Scientist: The target is a bacterial DUF1841 domain-containing protein, with this sequence: MKVNENLRNAIFEVIDNQINANDPVETAITLKRLMDEGYSEFEAKQFIGQALAVELFYVMKKKVPFNEARYIKNLKNLPKEPAET

The starting binder is a nanobody: EVQLLESGGGEVQPGGSLRLSCAASGFTVDEVLMSWYRQAPGKQREWVSIIIIDELTFYAESVKGRFTISRDNAKNTLYLQMSSLRAEDTAVYYCARLKEDSPSEILYGYADYWGQGTLVTVKP

Predicted starting complex, target first:
Amino acid sequence: MKVNENLRNAIFEVIDNQINANDPVETAITLKRLMDEGYSEFEAKQFIGQALAVELFYVMKKKVPFNEARYIKNLKNLPKEPAET
Amino acid sequence: EVQLLESGGGEVQPGGSLRLSCAASGFTVDEVLMSWYRQAPGKQREWVSIIIIDELTFYAESVKGRFTISRDNAKNTLYLQMSSLRAEDTAVYYCARLKEDSPSEILYGYADYWGQGTLVTVKP
């Protein structure tokens, strides 16, 4: 499957907003860590986007609040595939 | 029994406004990714807008600032408010439900149901 570039760019906008607001602080920390590990900024945002997509899925599909604890845990484990539970 | 019924298309002058509606049945619009697409004559169908939740909406660059996606969950209806319309907005507009069975598919979503489309014509 091809990535939906328009949706990816929208997800990047959310990530940028988190970094600009420093909320959660872990988003900016994770971006820096992944880039220090050798990923480009684009690649690092793609990984962060995967963790964000888990939360967006549950908010939309399961009508549950954004789970910040799971999001942060997934951010810390990137580039490992985010946990969905 | 999933149905998507679009309405609100028509002819409009440049700079005008239209509101498209998509009445859904067989599912609830706030449980899935709902999106608008359009297809101009001789072109590929292109994405226009998506709503994930009321606070999280996204737009194709060509329509950003001019179009607003929204929904009314009580009426199970998706909307596209179009303003500052231009000739290049002339197209058949489609409401779509996107298939996403897992979180990873949210970035790769493809439409599993389409409406019949409603024609928007912006006069030269």

How does it sit on the target?

Colleague: All structures and binding effects here are computed, and none is measured. Numbering runs sequentially along each chain, without an antibody scheme.

The nanobody covers a largely helical surface. Its CDR3 loop lays Pro103 and Ile106 around target Phe57, puts Leu107 against target Ile11, and reaches the target's N-terminus with two tyrosines. CDR1 and CDR2 add hydrophobic contacts with target Leu56, Val59 and Met60. Binder Asp30 and Glu100 form salt bridges with target Lys63 and Lys61, respectively.

Scientist: Compare each mutant with the incumbent, the best design so far. What does the replacement I52V do in CDR2?

Colleague: Computed binding stays about level, so the starting design remains the incumbent. Binder Ile52 rests against target Met60, which valine, one carbon smaller, only grazes. That extra contact seems to be worth little.

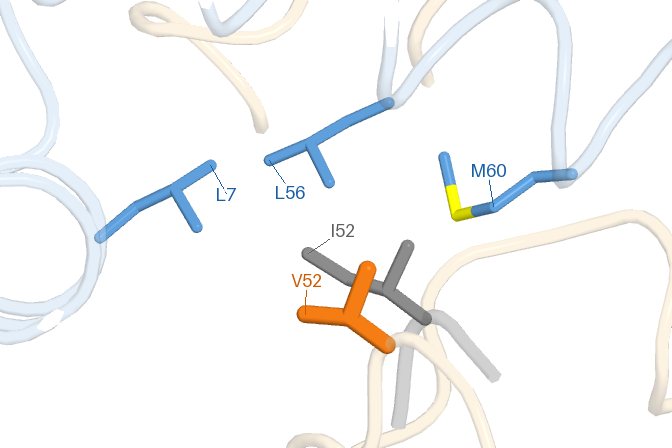
I52V near target Leu7, Leu56 and Met60, with the old side chain gray, the new one orange and target residues blue. In every panel, a dashed line is a polar contact in that particular model; the text follows the consensus of the predictions, so the two can differ.

Scientist: What about E31D, in CDR1?

Colleague: It ties in the prediction and is not kept. Binder Glu31 hardly reaches target Met60, Lys61 and Lys63. The shorter aspartate makes a backbone hydrogen bond to target Lys61 and a salt bridge with target Lys63. Such polar pairings compete with water, which may explain the lack of benefit.

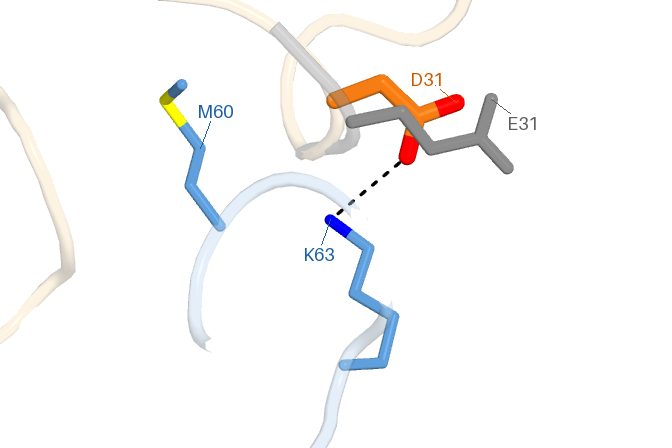
E31D beside target Met60 and Lys63.

Scientist: And L56Y, in CDR2?

Colleague: The model rates it about the same, so leucine stays. Binder Leu56 touches the target's own Leu56, and the larger tyrosine also reaches target Val14. Meanwhile, binder Asp30 loses its backbone hydrogen bond to target Lys63. The changes may offset each other, or both may be minor.

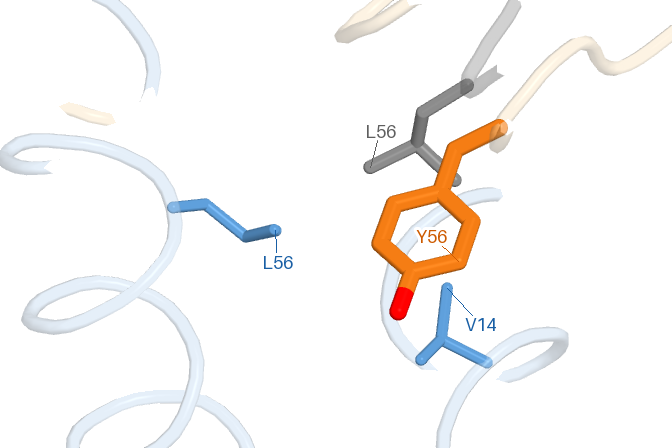
L56Y with target Val14 and Leu56.

Scientist: How does E100P fare in CDR3?

Colleague: Computed binding goes up sharply, and this mutant becomes the incumbent. Binder Glu100 lies against target Met60 and pairs with target Lys61. Proline gives up that salt bridge and settles against target Phe57 and Met60. Its compact nonpolar ring plausibly suits this hydrophobic patch, and its restricted backbone may steady the loop.

The pose also shifts. Binder Trp47, Leu98 and Leu107 gain contacts with target Ala10, Leu7 and Arg8, respectively, while binder Asp30 loses its salt bridge and binder Leu56 and Phe58 each lose a contact. The benefit may therefore come partly from the new seating.

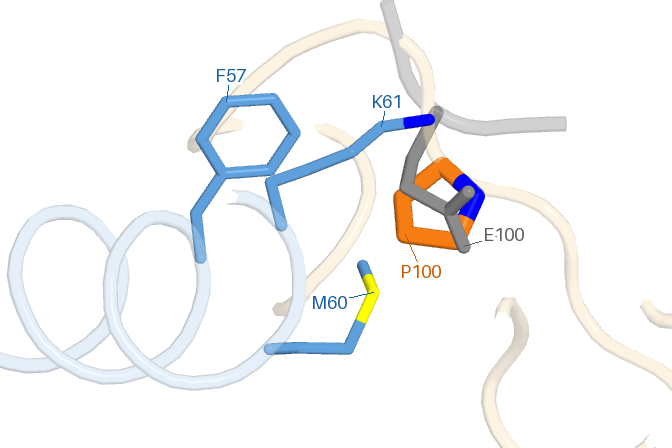
E100P among target Phe57, Met60 and Lys61.

Scientist: With Pro100 in place, what does I52V do?

Colleague: The prediction is essentially unchanged, and the incumbent stands. In this pose, either side chain meets target Val59 and Met60, so valine appears an adequate substitute. Binder Glu61 gains a backbone hydrogen bond to target Glu13, without evident advantage.

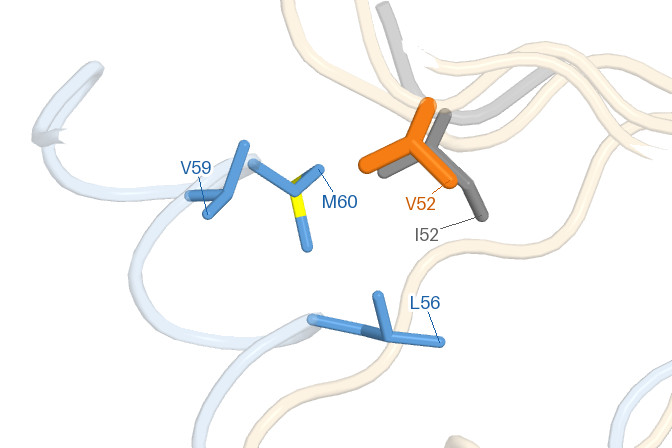
I52V alongside target Leu56, Val59 and Met60.

Scientist: What happens with L107N, in CDR3?

Colleague: It comes out far behind in the prediction and is dropped. Binder Leu107 nestles against target Arg8, Ile11, Gly49 and Gln50, whereas asparagine only skims them. The two are similar in size, but a polar amide is costly to pull out of water and probably cannot replace leucine's hydrophobic fit.

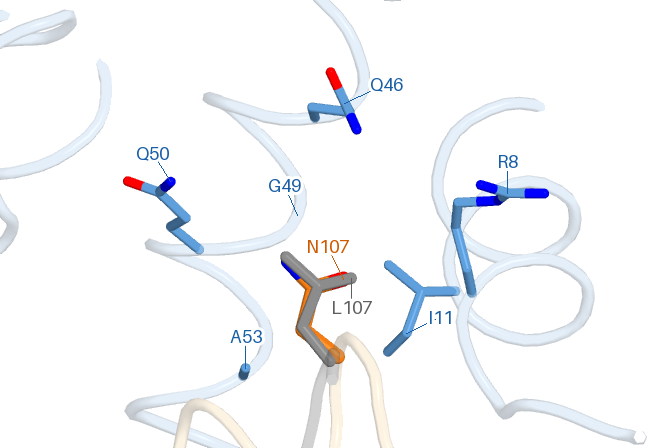
L107N with target Arg8, Ile11, Gln46, Gly49, Gln50 and Ala53.

Scientist: And D30N, in CDR1?

Colleague: It is expected neither to help nor to hurt, so aspartate stays. Both residues make a backbone hydrogen bond to target Lys63. The incumbent already lacks the salt bridge there, which suggests that removing the charge sacrifices little.

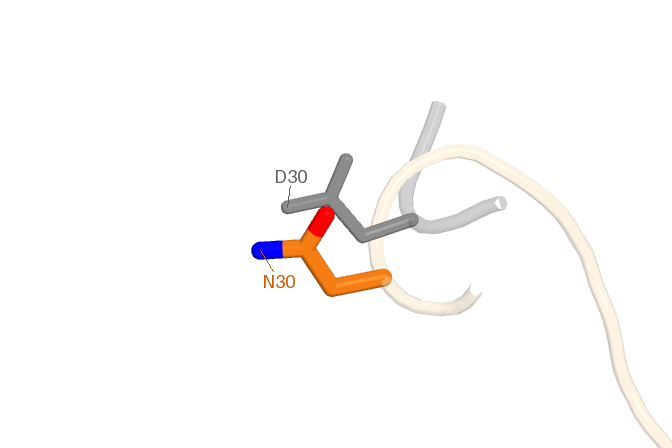
D30N, with no target residue close enough to be drawn.

Scientist: What does L33I do in the same loop?

Colleague: The two designs are comparable by the score, and leucine is retained. Binder Leu33 leans on target Met60. Isoleucine keeps that contact and adds target Leu7. The site seems to accept either branching pattern in a hydrophobic side chain of this size.

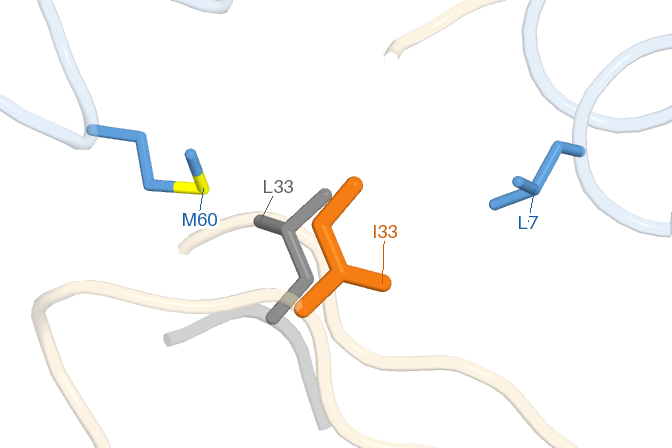
L33I near target Leu7 and Met60.

Scientist: How about S102G, in CDR3?

Colleague: Computed binding goes down, so serine stays. Both serine and glycine make only glancing contact with target Phe57, and the contacts do not explain the decline. Glycine allows more backbone conformations, so it might loosen the loop.

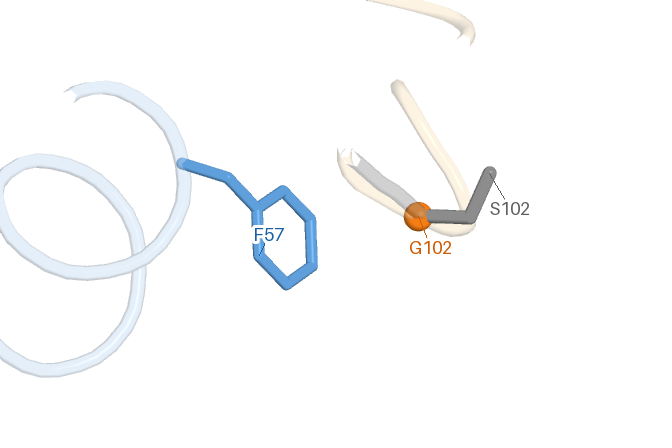
S102G beside target Phe57.

Scientist: And S102K at that position?

Colleague: This mutant is also inferior by the score and is set aside. Lysine scarcely meets target Phe57, just like serine, but the pose moves. Binder Trp47, Ile52 and Leu98 lose contacts with target Ala10, Met60 and Leu7, respectively. In exchange, binder Asp30 recovers its salt bridge, and binder Leu33 and Leu56 reach target Leu7 and Val14. Since both a smaller and a longer residue fall behind, serine may matter through the shape of the loop.

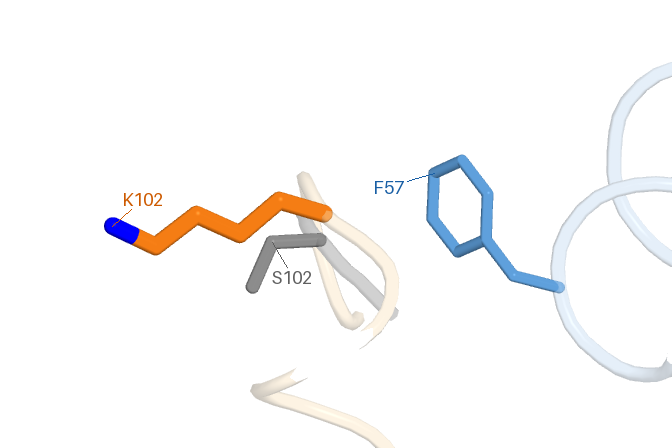
S102K beside target Phe57.

Scientist: What does L98P do, earlier in CDR3?

Colleague: By the model, it is far less likely to bind, and the incumbent holds. Binder Leu98 rests on target Leu7. The mutant cannot be placed reliably on the target, so its contacts are unknown. Proline shortens the hydrophobic reach and removes a backbone hydrogen bond donor, which could disturb the base of the loop.

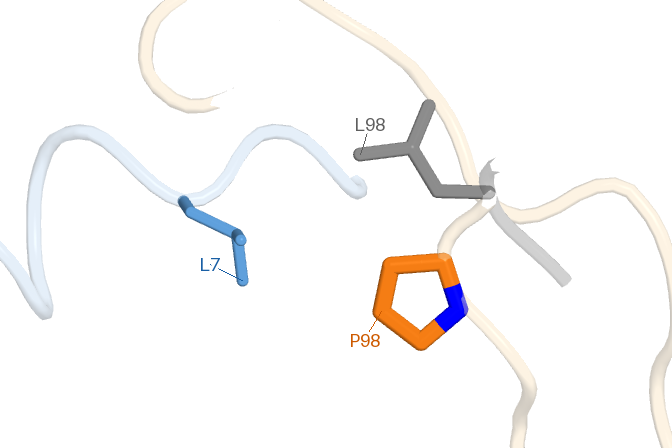
L98P with target Leu7.

Scientist: What about I53S, in CDR2?

Colleague: It comes out ahead in the prediction, so the new incumbent carries Ser53 along with Pro100. Binder Ile53 presses on target Val59, which serine only brushes, while neighboring binder Ile52 gains contact with target Leu56. A small polar residue may let the loop settle more comfortably, so giving up a hydrophobic contact need not be costly.

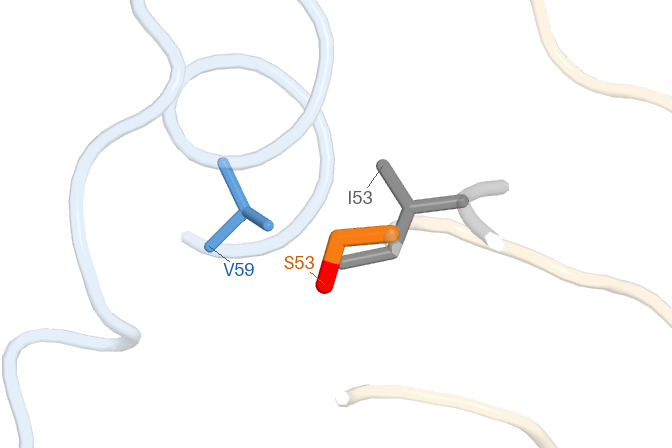
I53S next to target Val59.

Scientist: How does P100Y compare with that incumbent?

Colleague: Computed binding goes down steeply, and proline is kept. Binder Pro100 touches both target Phe57 and Met60, but tyrosine retains only the former. Binder Leu98 also loses target Leu7. This suggests that the position needs proline's compact shape or backbone constraint, which a large aromatic ring cannot supply.

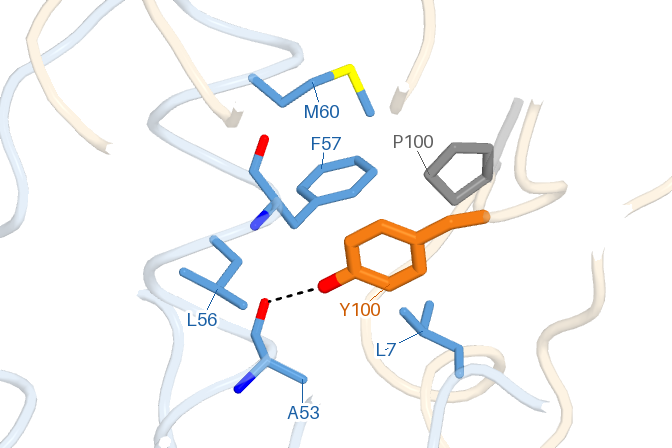
P100Y among target Leu7, Ala53, Leu56, Phe57 and Met60.

Scientist: And L107F?

Colleague: It is expected to hurt, so leucine remains. In this incumbent, binder Leu107 fits against target Arg8, Ile11, Gly49 and Gln50, and its backbone hydrogen-bonds to that of Arg8. Phenylalanine reaches target Phe12 and Gln46 but loses that bond and the Gln50 contact. Together with the asparagine mutant, this implies that the site favors leucine's shape as well as its hydrophobicity.

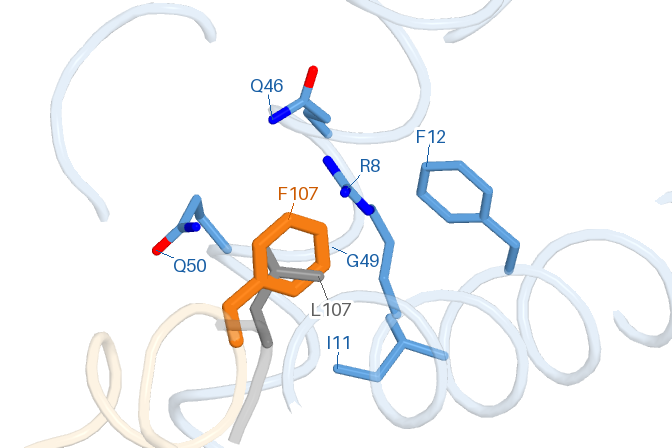
L107F with target Arg8, Ile11, Phe12, Gln46, Gly49 and Gln50.

Scientist: What does I52V do now that its neighbor is serine?

Colleague: Again the prediction hardly moves, and isoleucine stays. Binder Ile52 contacts target Leu56 and Val59, and valine meets both plus target Met60. Across these backgrounds, the two branched side chains look interchangeable.

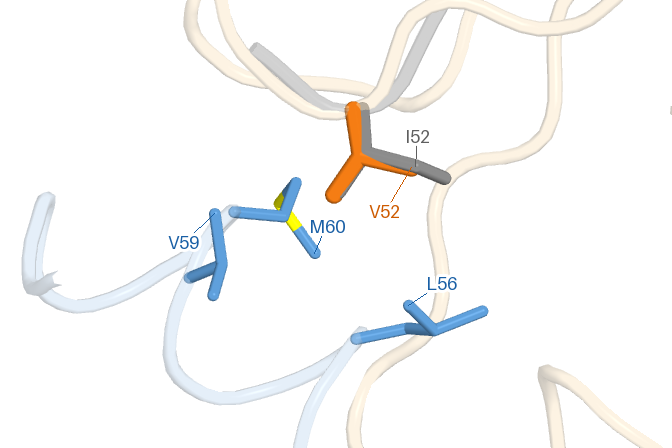
I52V near target Leu56, Val59 and Met60.

Scientist: How about A111L, in CDR3?

Colleague: This mutant is superior by the score and becomes the incumbent, adding Leu111 to Ser53 and Pro100. Binder Ala111 has only marginal contact with target Val3 and Glu5. Leucine lies against target Glu5, and their backbones form a hydrogen bond. Binder Tyr37, in the framework, also gains contact with that glutamate. The larger side chain may use glutamate's nonpolar stem to help seat the target's N-terminal segment.

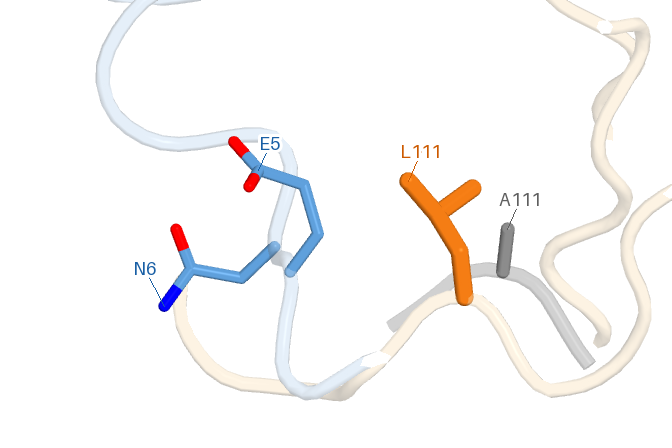
A111L beside target Glu5 and Asn6.

Scientist: What happens with L98I?

Colleague: It is about as likely to bind, by the model, and is not carried forward. Isoleucine keeps little of leucine's contact with target Leu7, and binder Tyr37 loses a hydrogen bond to the backbone of target Asn6. Binder Ile106 gains contact with target Ile11, perhaps compensating. Unlike proline, isoleucine may preserve the base of the loop.

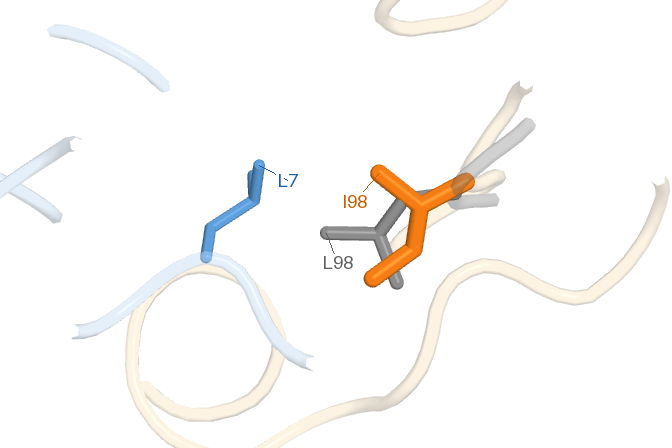
L98I with target Leu7.

Scientist: And L33W, in CDR1?

Colleague: It falls far behind in the prediction, so leucine stays. Tryptophan keeps leucine's contact with target Met60 and adds target Leu7 and Leu56. However, binder Ile50 loses target Leu7, and binder Trp114 loses target Glu5. Since isoleucine is tolerated here, bulk is the likely problem: the large ring may make its own contacts at the expense of the wider fit.

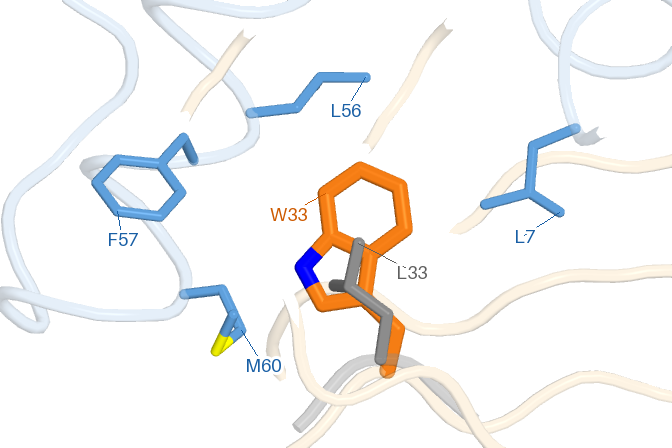
L33W among target Leu7, Leu56, Phe57 and Met60.

Scientist: What does P103Y do in CDR3?

Colleague: Computed binding holds roughly steady, leaving the incumbent in place. Binder Pro103 sits against target Val54, Phe57 and Glu84. Tyrosine keeps those, adds target Ala53 and Pro82, and hydrogen-bonds to target Glu81, while binder Tyr108 loses its hydrogen bond to target Gln50. There appears to be room for a larger ring, but no net reward.

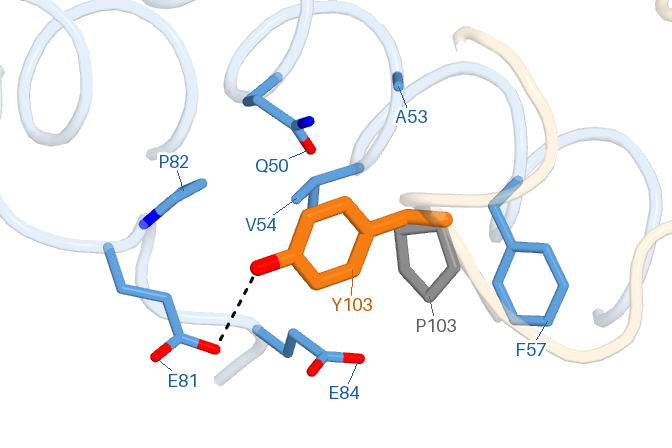
P103Y with target Gln50, Ala53, Val54, Phe57, Glu81, Pro82 and Glu84.

Scientist: Which design ranks best overall?

Colleague: The one combining I53S, E100P and A111L. It comes out far ahead of the start in the prediction, and its interface is modelled with confidence. Its sequence is: EVQLLESGGGEVQPGGSLRLSCAASGFTVDEVLMSWYRQAPGKQREWVSIIISDELTFYAESVKGRFTISRDNAKNTLYLQMSSLRAEDTAVYYCARLKPDSPSEILYGYLDYWGQGTLVTVKP

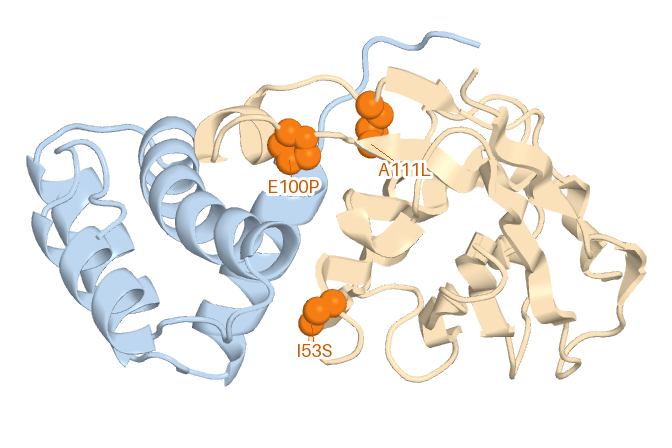
The whole final complex, with the target pale blue, the binder pale orange and the side chains that differ from the start as orange spheres.

Scientist: What does this target want from a binder?

Colleague: The predictions favor a closely fitted, largely hydrophobic CDR3. That means proline at 100 against target Phe57 and Met60, leucine at 107 against target Arg8, Ile11, Gly49 and Gln50, and leucine at 111 along target Glu5. Binder Ile106 and framework residues Tyr37, Trp47 and Trp114 also line the modelled interface, though no replacement tests them.

Around that core, the model accepts leucine or isoleucine at binder positions 33 and 98, isoleucine or valine at 52, and proline or tyrosine at 103. It prefers serine to isoleucine at 53, and to glycine or lysine at 102.

The predictions argue against aromatic bulk at binder positions 33, 100 and 107, a polar amide at 107, and proline at 98. An added salt bridge at 31 or wider contact at 56 brings no clear computed gain. They favor side chains that fit their own site while leaving the rest of the interface well seated.